# Editing an antibody Fv against a bacterial TfoX-domain protein

The target was a bacterial protein containing a TfoX N-terminal domain.

Target sequence: MAYSEDIATHIRQALAHLPDVEEKKMFGGLAFMVNNKMCMTANANRMMCRIDPALHEEALQREGCTTVVMKGREYRGYVYIHADSLKTPADFDYWVSLAVDFNEKIKDA

The site spanned strands, loops and nearby helices, mixing methionines and aromatic residues with lysines and arginines. The binder was an antibody Fv, numbered here sequentially along each chain.

Starting design: VH: QVKLVQSGAEVKKPGASVKVSCKASGYTYYDYIIAWVRQAPGQGLEWIGEINLNDLKTNYAQKFQGRATMTADTSTSTVYMELSSLRSEDTAVYYCARSQLMMDIFEVWGQGTTVTVSS VL: DIQMTQSPSSLSASVGDRVTITCQASQDIDNELNWYQQKPGKAPKLLIYYTDNLKSGVPSRFSGSGSGTDYTFTISSLQPEDIATYYCQQAYSLPLTFGGGTKVEIK

In silico complex, binder last:
């Protein structure tokens, strides 16, 4: 079992209004590709978000937020949000907005 | 659309160094990795290393650790790869290639730079 | 380092033939495998990423499959313009590594 169905369902619902969303099993979970770029990923006990790298240190101040580390690399602009920090719709919506805003900023790059 | 344009061919003697440039046409998002891959005559592809344009951190294959140095000049959208202590077996075409972070999928490649090492 | 064993090293086939190339990784790479085409004197060109995702603009006669350590690249009906060398590349861990290549020729 590579990802939480609860997290995946919430992401899917949050992105339902967007065109060009594809779901792919990548990054250790279910990745939501928007405009052919990774936007959010549902993992087993956490959610990955791709946010503006300029916001990375600010984002880390929020409870349950950590830097993504894969292949021995730290990924500035990629954060994990632990499921325990996603208890309310408001908790979730904050991260969705950051991820969607960044995806929109880079969609034509 | 992004293109990677590399510097011209180089002829070097054993023991010398070479520095190859790779310039992105257009603008460069800092959310990319530039990798260097070489191909000796009649041989396959070999990953040398990479530079992360987001934080300028580098990773090198162990074979090249200590001989390869990758740097970036973000003001000119140019990445450099320097290979020192050249030997005849370093004769190859050197490619730069770009991938989005975490993907390691090289969608954009430079045209290649031929480096010939001979006495 | 993850070794990628690509087979065959070369093959010759007729136009219209089904062509199959395999790559075996020295360990499980969790479907993080890409396929490239390289024509003489040119840079490699990405065809397929993450096992079976066709890059935009790539003809549908190209496909990929596999899991774990065993991966397959297929050209359903070989065309003259498919003469090239094909490479697999694992994206699971650094250093990134390529298969030895498969040179495809027309009989």
């Amino acid at each position: 079992m590579a990802y939480s169905e609860d997290i995946a369902t919430h992401i899917r619902q949050a992105l339902a209004h967007l065109p060009d969303v594809e779901e792919k099993k990548m990054f250790g979970g279910l990745a939501f590709m928007v405009n052919n770029k990774m936007c959010m990923t549902a993992n087993a006990n956490r959610m990955m978000c791709r946010i503006d790298p300029a916001l990375h240190e600010e984002a880390l101040q929020r409870e349950g937020c950590t830097t993504v580390v894969m292949k021995g690399r730290e990924y500035r602009g990629y954060v994990y949000i632990h499921a325990d920090s996603l208890k309310t719709p408001a908790d979730f919506d904050y991260w969705v907005s950051l991820a969607v805003d960044f995806n929109e900023k880079i969609k034509d790059a | 659309q992004v293109k990677l344009v590399q510097s011209g061919a180089e002829v070097k003697k054993p023991g010398a160094s070479v520095k190859v440039s790779c310039k992105a046409s257009g603008y460069t998002y800092y959310d990319y990795i530039i990798a260097w891959v070489r191909q000796a005559p009649g041989q396959g592809l070999e990953w040398i290393g990479e530079i992360n344009l987001n934080d300028l951190k580098t990773n090198y294959a162990q074979k090249f650790q200590g001989r390869a140095t990758m740097t970036a000049d973000t003001s000119t959208s140019t990445v450099y790869m320097e290979l020192s202590s050249l030997r005849s077996e370093d004769t190859a075409v050197y490619y730069c290639a770009r991938s989005q972070l975490m993907m390691d999928i090289f969608e954009v490649w430079g045209q290649g730079t031929t480096v010939t090492v001979s006495s | 380092d993850i070794q990628m064993t690509q087979s065959p090293s070369s093959l010759s086939a007729s136009v219209g033939d089904r062509v199959t190339i395999t790559c075996q990784a020295s360990q499980d790479i969790d479907n993080e495998l890409n396929w490239y085409q390289q024509k003489p004197g040119k840079a490699p060109k990405l065809l397929i990423y993450y096992t079976d995702n066709l890059k935009s603009g790539v003809p549908s006669r190209f496909s990929g499959s596999g899991s774990g350590t065993d991966y397959t690249f297929t050209i359903s009906s070989l065309q003259p313009e498919d003469i090239a060398t094909y490479y697999c590349q694992q994206a699971y861990s650094l250093p990134l590594t390529f298969g030895g290549g498969t040179k495809v020729e027309i009989k």

All structures and binding effects described here were inferred by computation, and none was observed experimentally.

At the start, heavy L101, M102 and M103 in CDR-H3 lay against a hydrophobic patch that included target M26, F27, M48, Y75 and Y78. Around them, heavy D31, E50 and D104 and light E32 formed salt bridges with the target's R50, K71 and R73. Each round edited the best design so far and was compared with it.

## Round 1: heavy N54Q/Q100E

Heavy N54Q/Q100E was predicted to be advantageous, and both edits were kept. In CDR-H3, Q100 had touched target K37 and hydrogen-bonded to target R50; glutamate formed salt bridges with both. Heavy Q54 in CDR-H2 preserved the asparagine's hydrogen bond to the target R76 backbone. Charge pairing was the likelier benefit, though neither edit was tested alone.

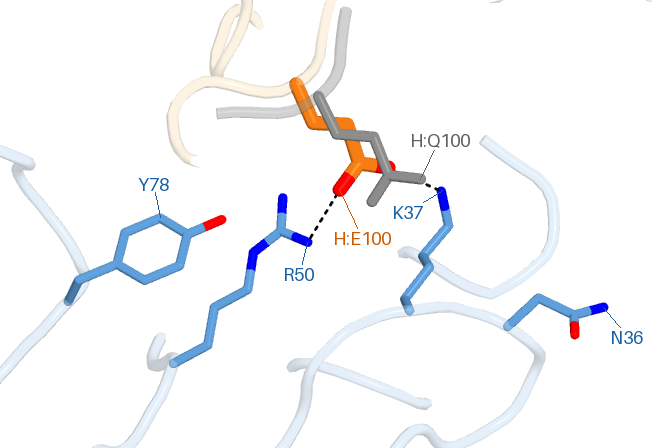
Heavy Q100E near target K37 and R50, with the old side chain gray, the new one orange and target residues blue. Dashes in these pictures mark polar contacts in a single prediction; the discussion ignores those that don't recur across predictions.

## Round 2: heavy M102F, light N53Q

Heavy M102F with light N53Q ranked lower. The phenylalanine retained methionine's contacts with target F27, M48, V68, M70, Y75 and Y78 and added M38. Light Q53 in CDR-L2 still hydrogen-bonded to target K24. A rigid ring may have fitted the patch less comfortably, but the contacts did not explain the drop.

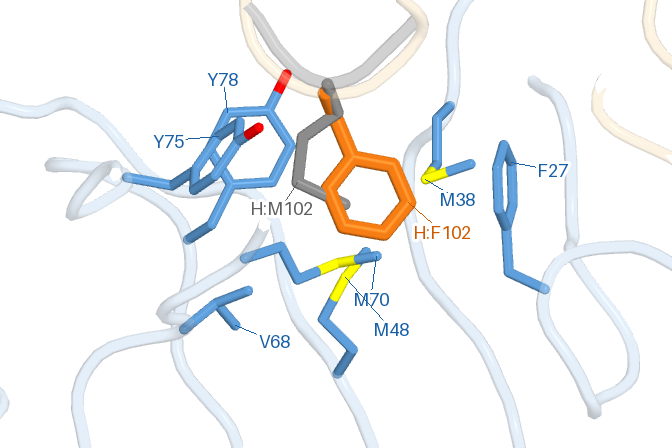
Heavy M102F among target F27, M38, M48, V68, M70, Y75 and Y78.

## Round 3: heavy Q54M/L101I

Heavy Q54M/L101I was predicted to be tolerated, without displacing the best design so far. Methionine gave up the backbone hydrogen bond to target R76 and rested against P53 and R76. Isoleucine, like leucine, contacted target Y75 and Y78, suggesting room for different hydrophobic shapes.

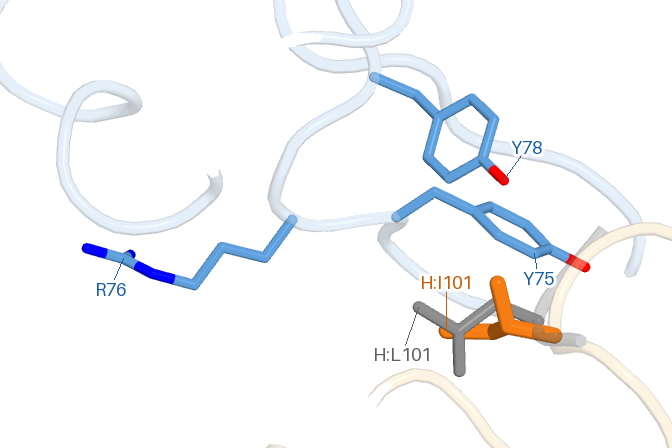
Heavy L101I beside target Y75, R76 and Y78.

## Round 4: heavy E100R/M102I

The ranking stayed about level with heavy E100R/M102I, which was not kept. Arginine lost the salt bridges to target K37 and R50 but found a hydrogen bond to the N36 backbone. Isoleucine held most of the hydrophobic patch, missing target V68. Either the salt bridges were replaceable or the two edits offset each other.

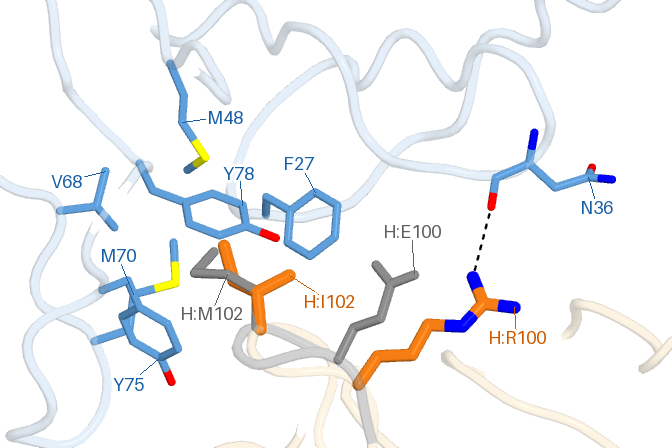
Heavy E100R/M102I with target F27, N36, M48, Y75 and Y78.

## Round 5: light N53Q/L94M

Light N53Q/L94M was expected to hurt binding. This time glutamine touched target K24 without the asparagine's hydrogen bond, while methionine in CDR-L3 lay against target R73 as leucine had. Both designs containing light N53Q had ranked lower, which cast suspicion on the longer amide without isolating it.

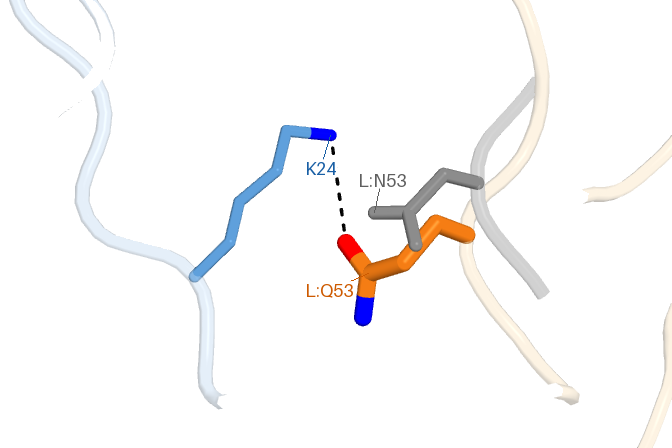
Light N53Q next to target K24.

## Round 6: heavy Q54T, light L94V

Pairing heavy Q54T with light L94V lowered the ranking. Threonine contacted target P53 and R76 but lacked the backbone hydrogen bond. Valine scarcely reached target R73, and heavy I33 lost its contact there too. Since that hydrogen bond had seemed dispensable in round 3, thinner packing around R73 was the more plausible cause.

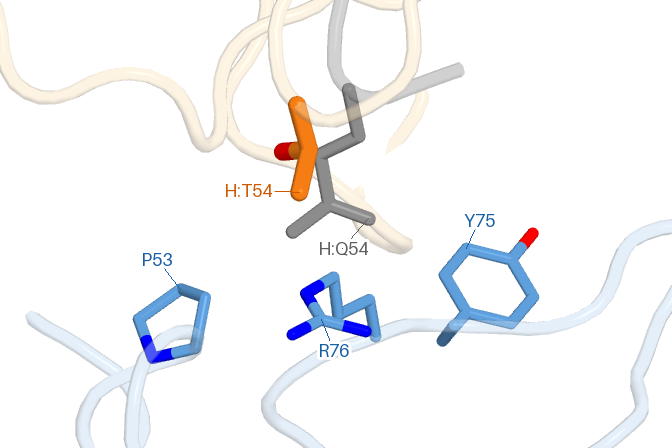
Heavy Q54T near target P53, Y75 and R76.

## Round 7: heavy Y32F/I33G, light Y49I

Heavy Y32F/I33G plus light Y49I ranked about the same and was set aside. Heavy Y32 in CDR-H1 had grazed target A109, heavy I33 had contacted R73, and the framework residue light Y49 had contacted M26. None of their replacements touched the target consistently. New packing by heavy Y30 on target F102 and I106 may have compensated.

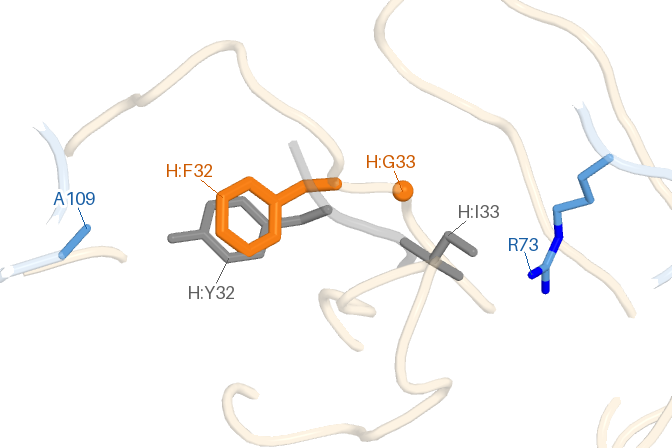
Heavy Y32F/I33G with target R73 and A109.

## Round 8: heavy I33F/M102L

Heavy I33F/M102L ranked higher and became the best design so far. Phenylalanine offered a flat face to target R73, a common arrangement with arginine. Leucine let go of target V68 and M70 but retained F27, M48, Y75 and Y78, so fit may have mattered more than reach. Heavy Y32 also gained a hydrogen bond to target K37. The credit could not be divided between the edits.

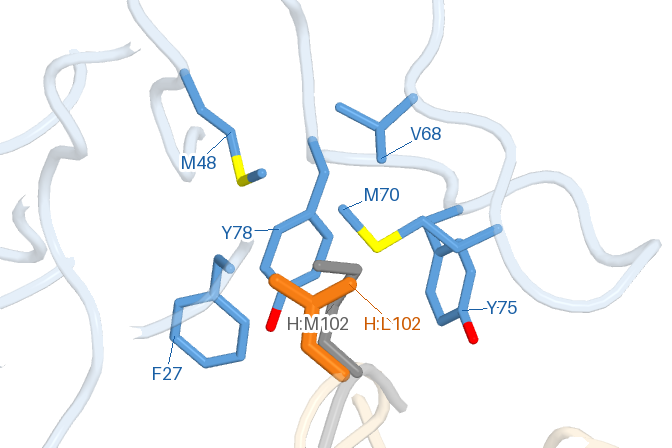
Heavy M102L among target F27, M48, V68, M70, Y75 and Y78.

## Round 9: heavy Q54E, light L94T

The combination of heavy Q54E and light L94T was predicted to be damaging. Glutamate exchanged the backbone hydrogen bond for a salt bridge with target R76, while threonine only brushed target R73. As in round 6, a shorter side chain at light position 94 may have cost useful packing, and the new charge pair did not rescue the design.

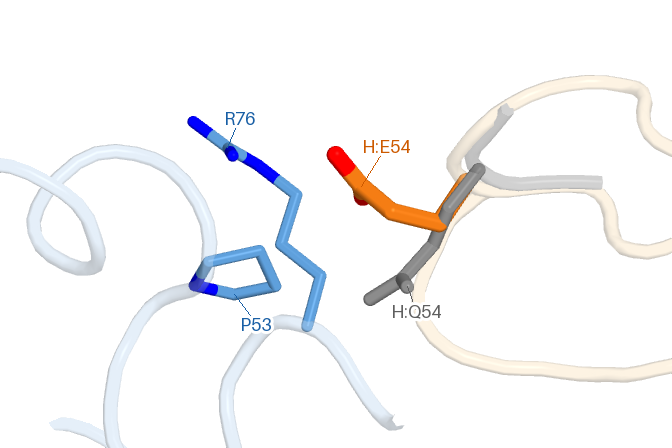
Heavy Q54E beside target P53 and R76.

## Round 10: heavy L102Y, light Y50R

With heavy L102Y and light Y50R, the design ranked far lower. Tyrosine contacted target M26 and F27 but lost leucine's hold on M48, Y75 and Y78. Arginine in CDR-L2 abandoned target M26, and the binder shifted position. The bulky, polar-tipped ring probably suited the patch poorly, and a positive charge near target K24 and K25 may have added to the problem.

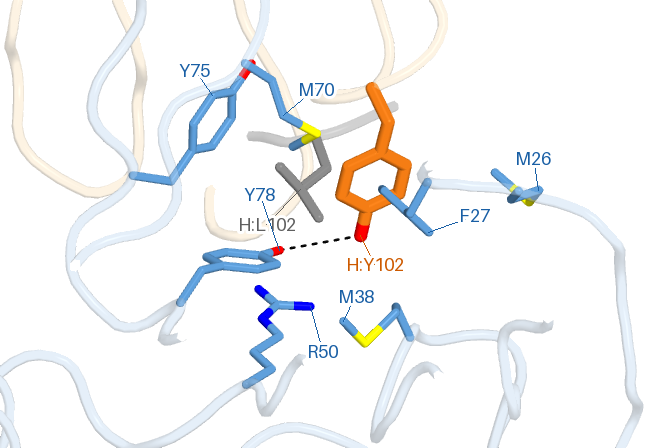
Heavy L102Y with target M26, F27, Y75 and Y78.

## Round 11: heavy Y29W, light Y49V/N53Y

Heavy Y29W with light Y49V/N53Y was predicted to make little difference and was not carried forward. Tryptophan lost the CDR-H1 contacts with target F102 and I106, and valine largely withdrew from target M26. Light Y53 traded the K24 hydrogen bond for one to the target K25 backbone and packed against K24 and M26, perhaps balancing those losses.

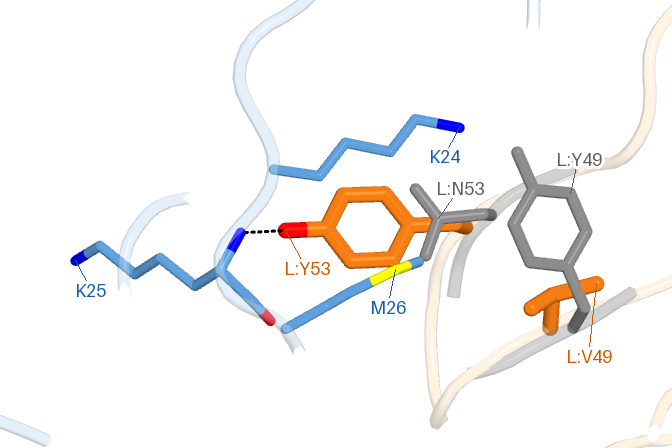
Light Y49V/N53Y alongside target K24, K25 and M26.

## Round 12: heavy D55N/L101F, light L96F

Heavy D55N/L101F together with light L96F was expected to help, and all three edits were kept. Heavy F101 placed an aromatic ring against target Y75 and Y78, where leucine had been, and heavy F33 now reached Y75 too. Light F96 came into faint contact with target K71 and R73, while heavy position 55 had no stable contact before or after. Aromatic packing was a plausible explanation, though no edit was isolated.

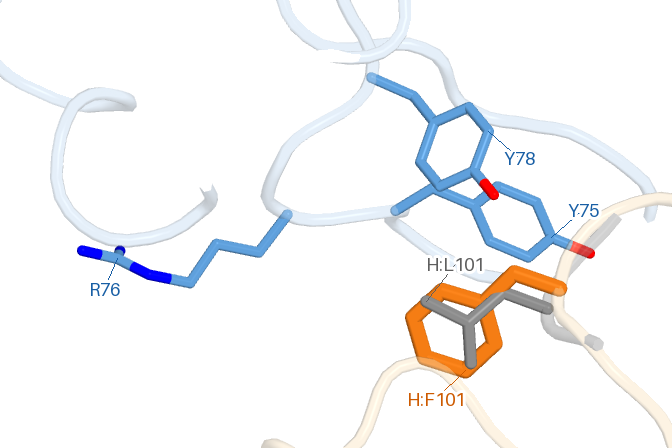
Heavy L101F beside target Y75, R76 and Y78.

## Round 13: heavy F101V, light Y50N

A lower ranking followed heavy F101V with light Y50N. Valine touched target Y75 but not Y78, apparently too short to span both as leucine, isoleucine and phenylalanine had. Asparagine kept the contact with target M26 and added a hydrogen bond to the K25 backbone, although losing its predecessor's ring may also have mattered.

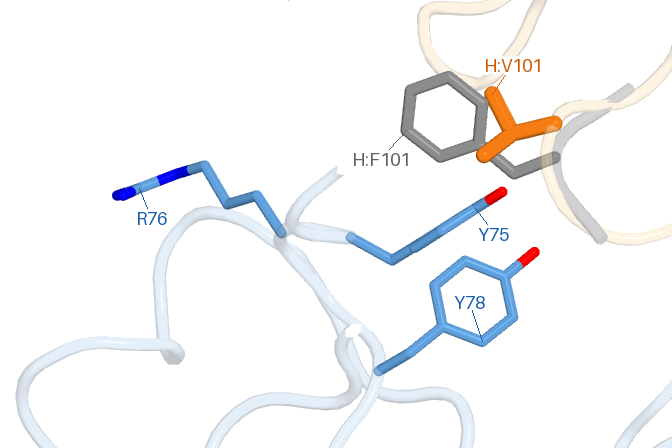
Heavy F101V near target Y75, R76 and Y78.

## Round 14: heavy D104I, light N53W

Heavy D104I with light N53W was predicted to be strongly damaging. The CDR-H3 aspartate had formed salt bridges with target K71 and R73; isoleucine merely grazed R73 and Y75. Tryptophan lay against target K24 without a hydrogen bond. Because a ring at light position 53 had been tolerated in round 11, the missing negative charge looked the likelier cause.

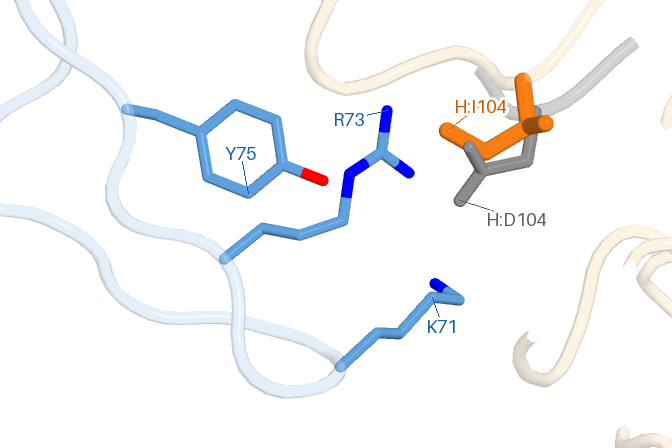
Heavy D104I with target K71, R73 and Y75.

## Round 15: heavy D31E/E50V

Heavy D31E/E50V was expected to hurt binding greatly. Glutamate at heavy position 31 preserved the salt bridge to target R50 and added packing on P53 and F102. Valine in CDR-H2 lost the salt bridge to target R73 and made no lasting contact, probably the main cost.

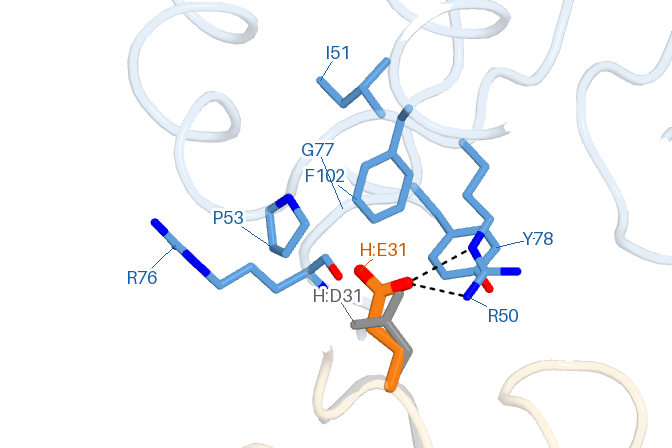
Heavy D31E among target R50, P53, R76, Y78 and F102.

## The final design

The round 12 design was the best overall and ranked far higher than the start, with a confidently predicted interface. It carried heavy I33F/N54Q/D55N/Q100E/L101F/M102L and light L96F.

Final design: VH: QVKLVQSGAEVKKPGASVKVSCKASGYTYYDYFIAWVRQAPGQGLEWIGEINLQNLKTNYAQKFQGRATMTADTSTSTVYMELSSLRSEDTAVYYCARSEFLMDIFEVWGQGTTVTVSS VL: DIQMTQSPSSLSASVGDRVTITCQASQDIDNELNWYQQKPGKAPKLLIYYTDNLKSGVPSRFSGSGSGTDYTFTISSLQPEDIATYYCQQAYSLPFTFGGGTKVEIK

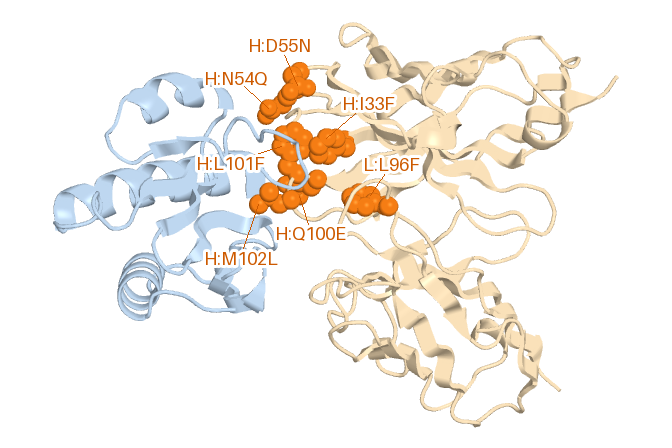
The final complex, with the target pale blue, the binder pale orange and side chains that differ from the start as orange spheres.

## What this target wants

The predictions favored a hydrophobic CDR-H3 surrounded by acidic residues, although edits always came in groups, so individual roles remain inferences. Heavy position 101 suited a side chain large enough to span target Y75 and Y78, such as phenylalanine. Heavy 102 suited a nonaromatic hydrophobe such as leucine against F27, M48 and those tyrosines, with heavy M103 covering M26 and F27.

The strongest case for charge was at heavy D104, facing target K71 and R73, and heavy E50, facing R73. Heavy D31 and E100 and light E32 supplied further salt bridges, though E100 appeared replaceable. The favored design also packed heavy F33 and light L94 against target R73, placed light Y50 on M26, and hydrogen-bonded light N53 to K24.

The predictions argued against removing the acids around target R73, putting a ring at heavy 102, shrinking heavy 101 or light 94, and placing arginine at light 50 or glutamine at light 53.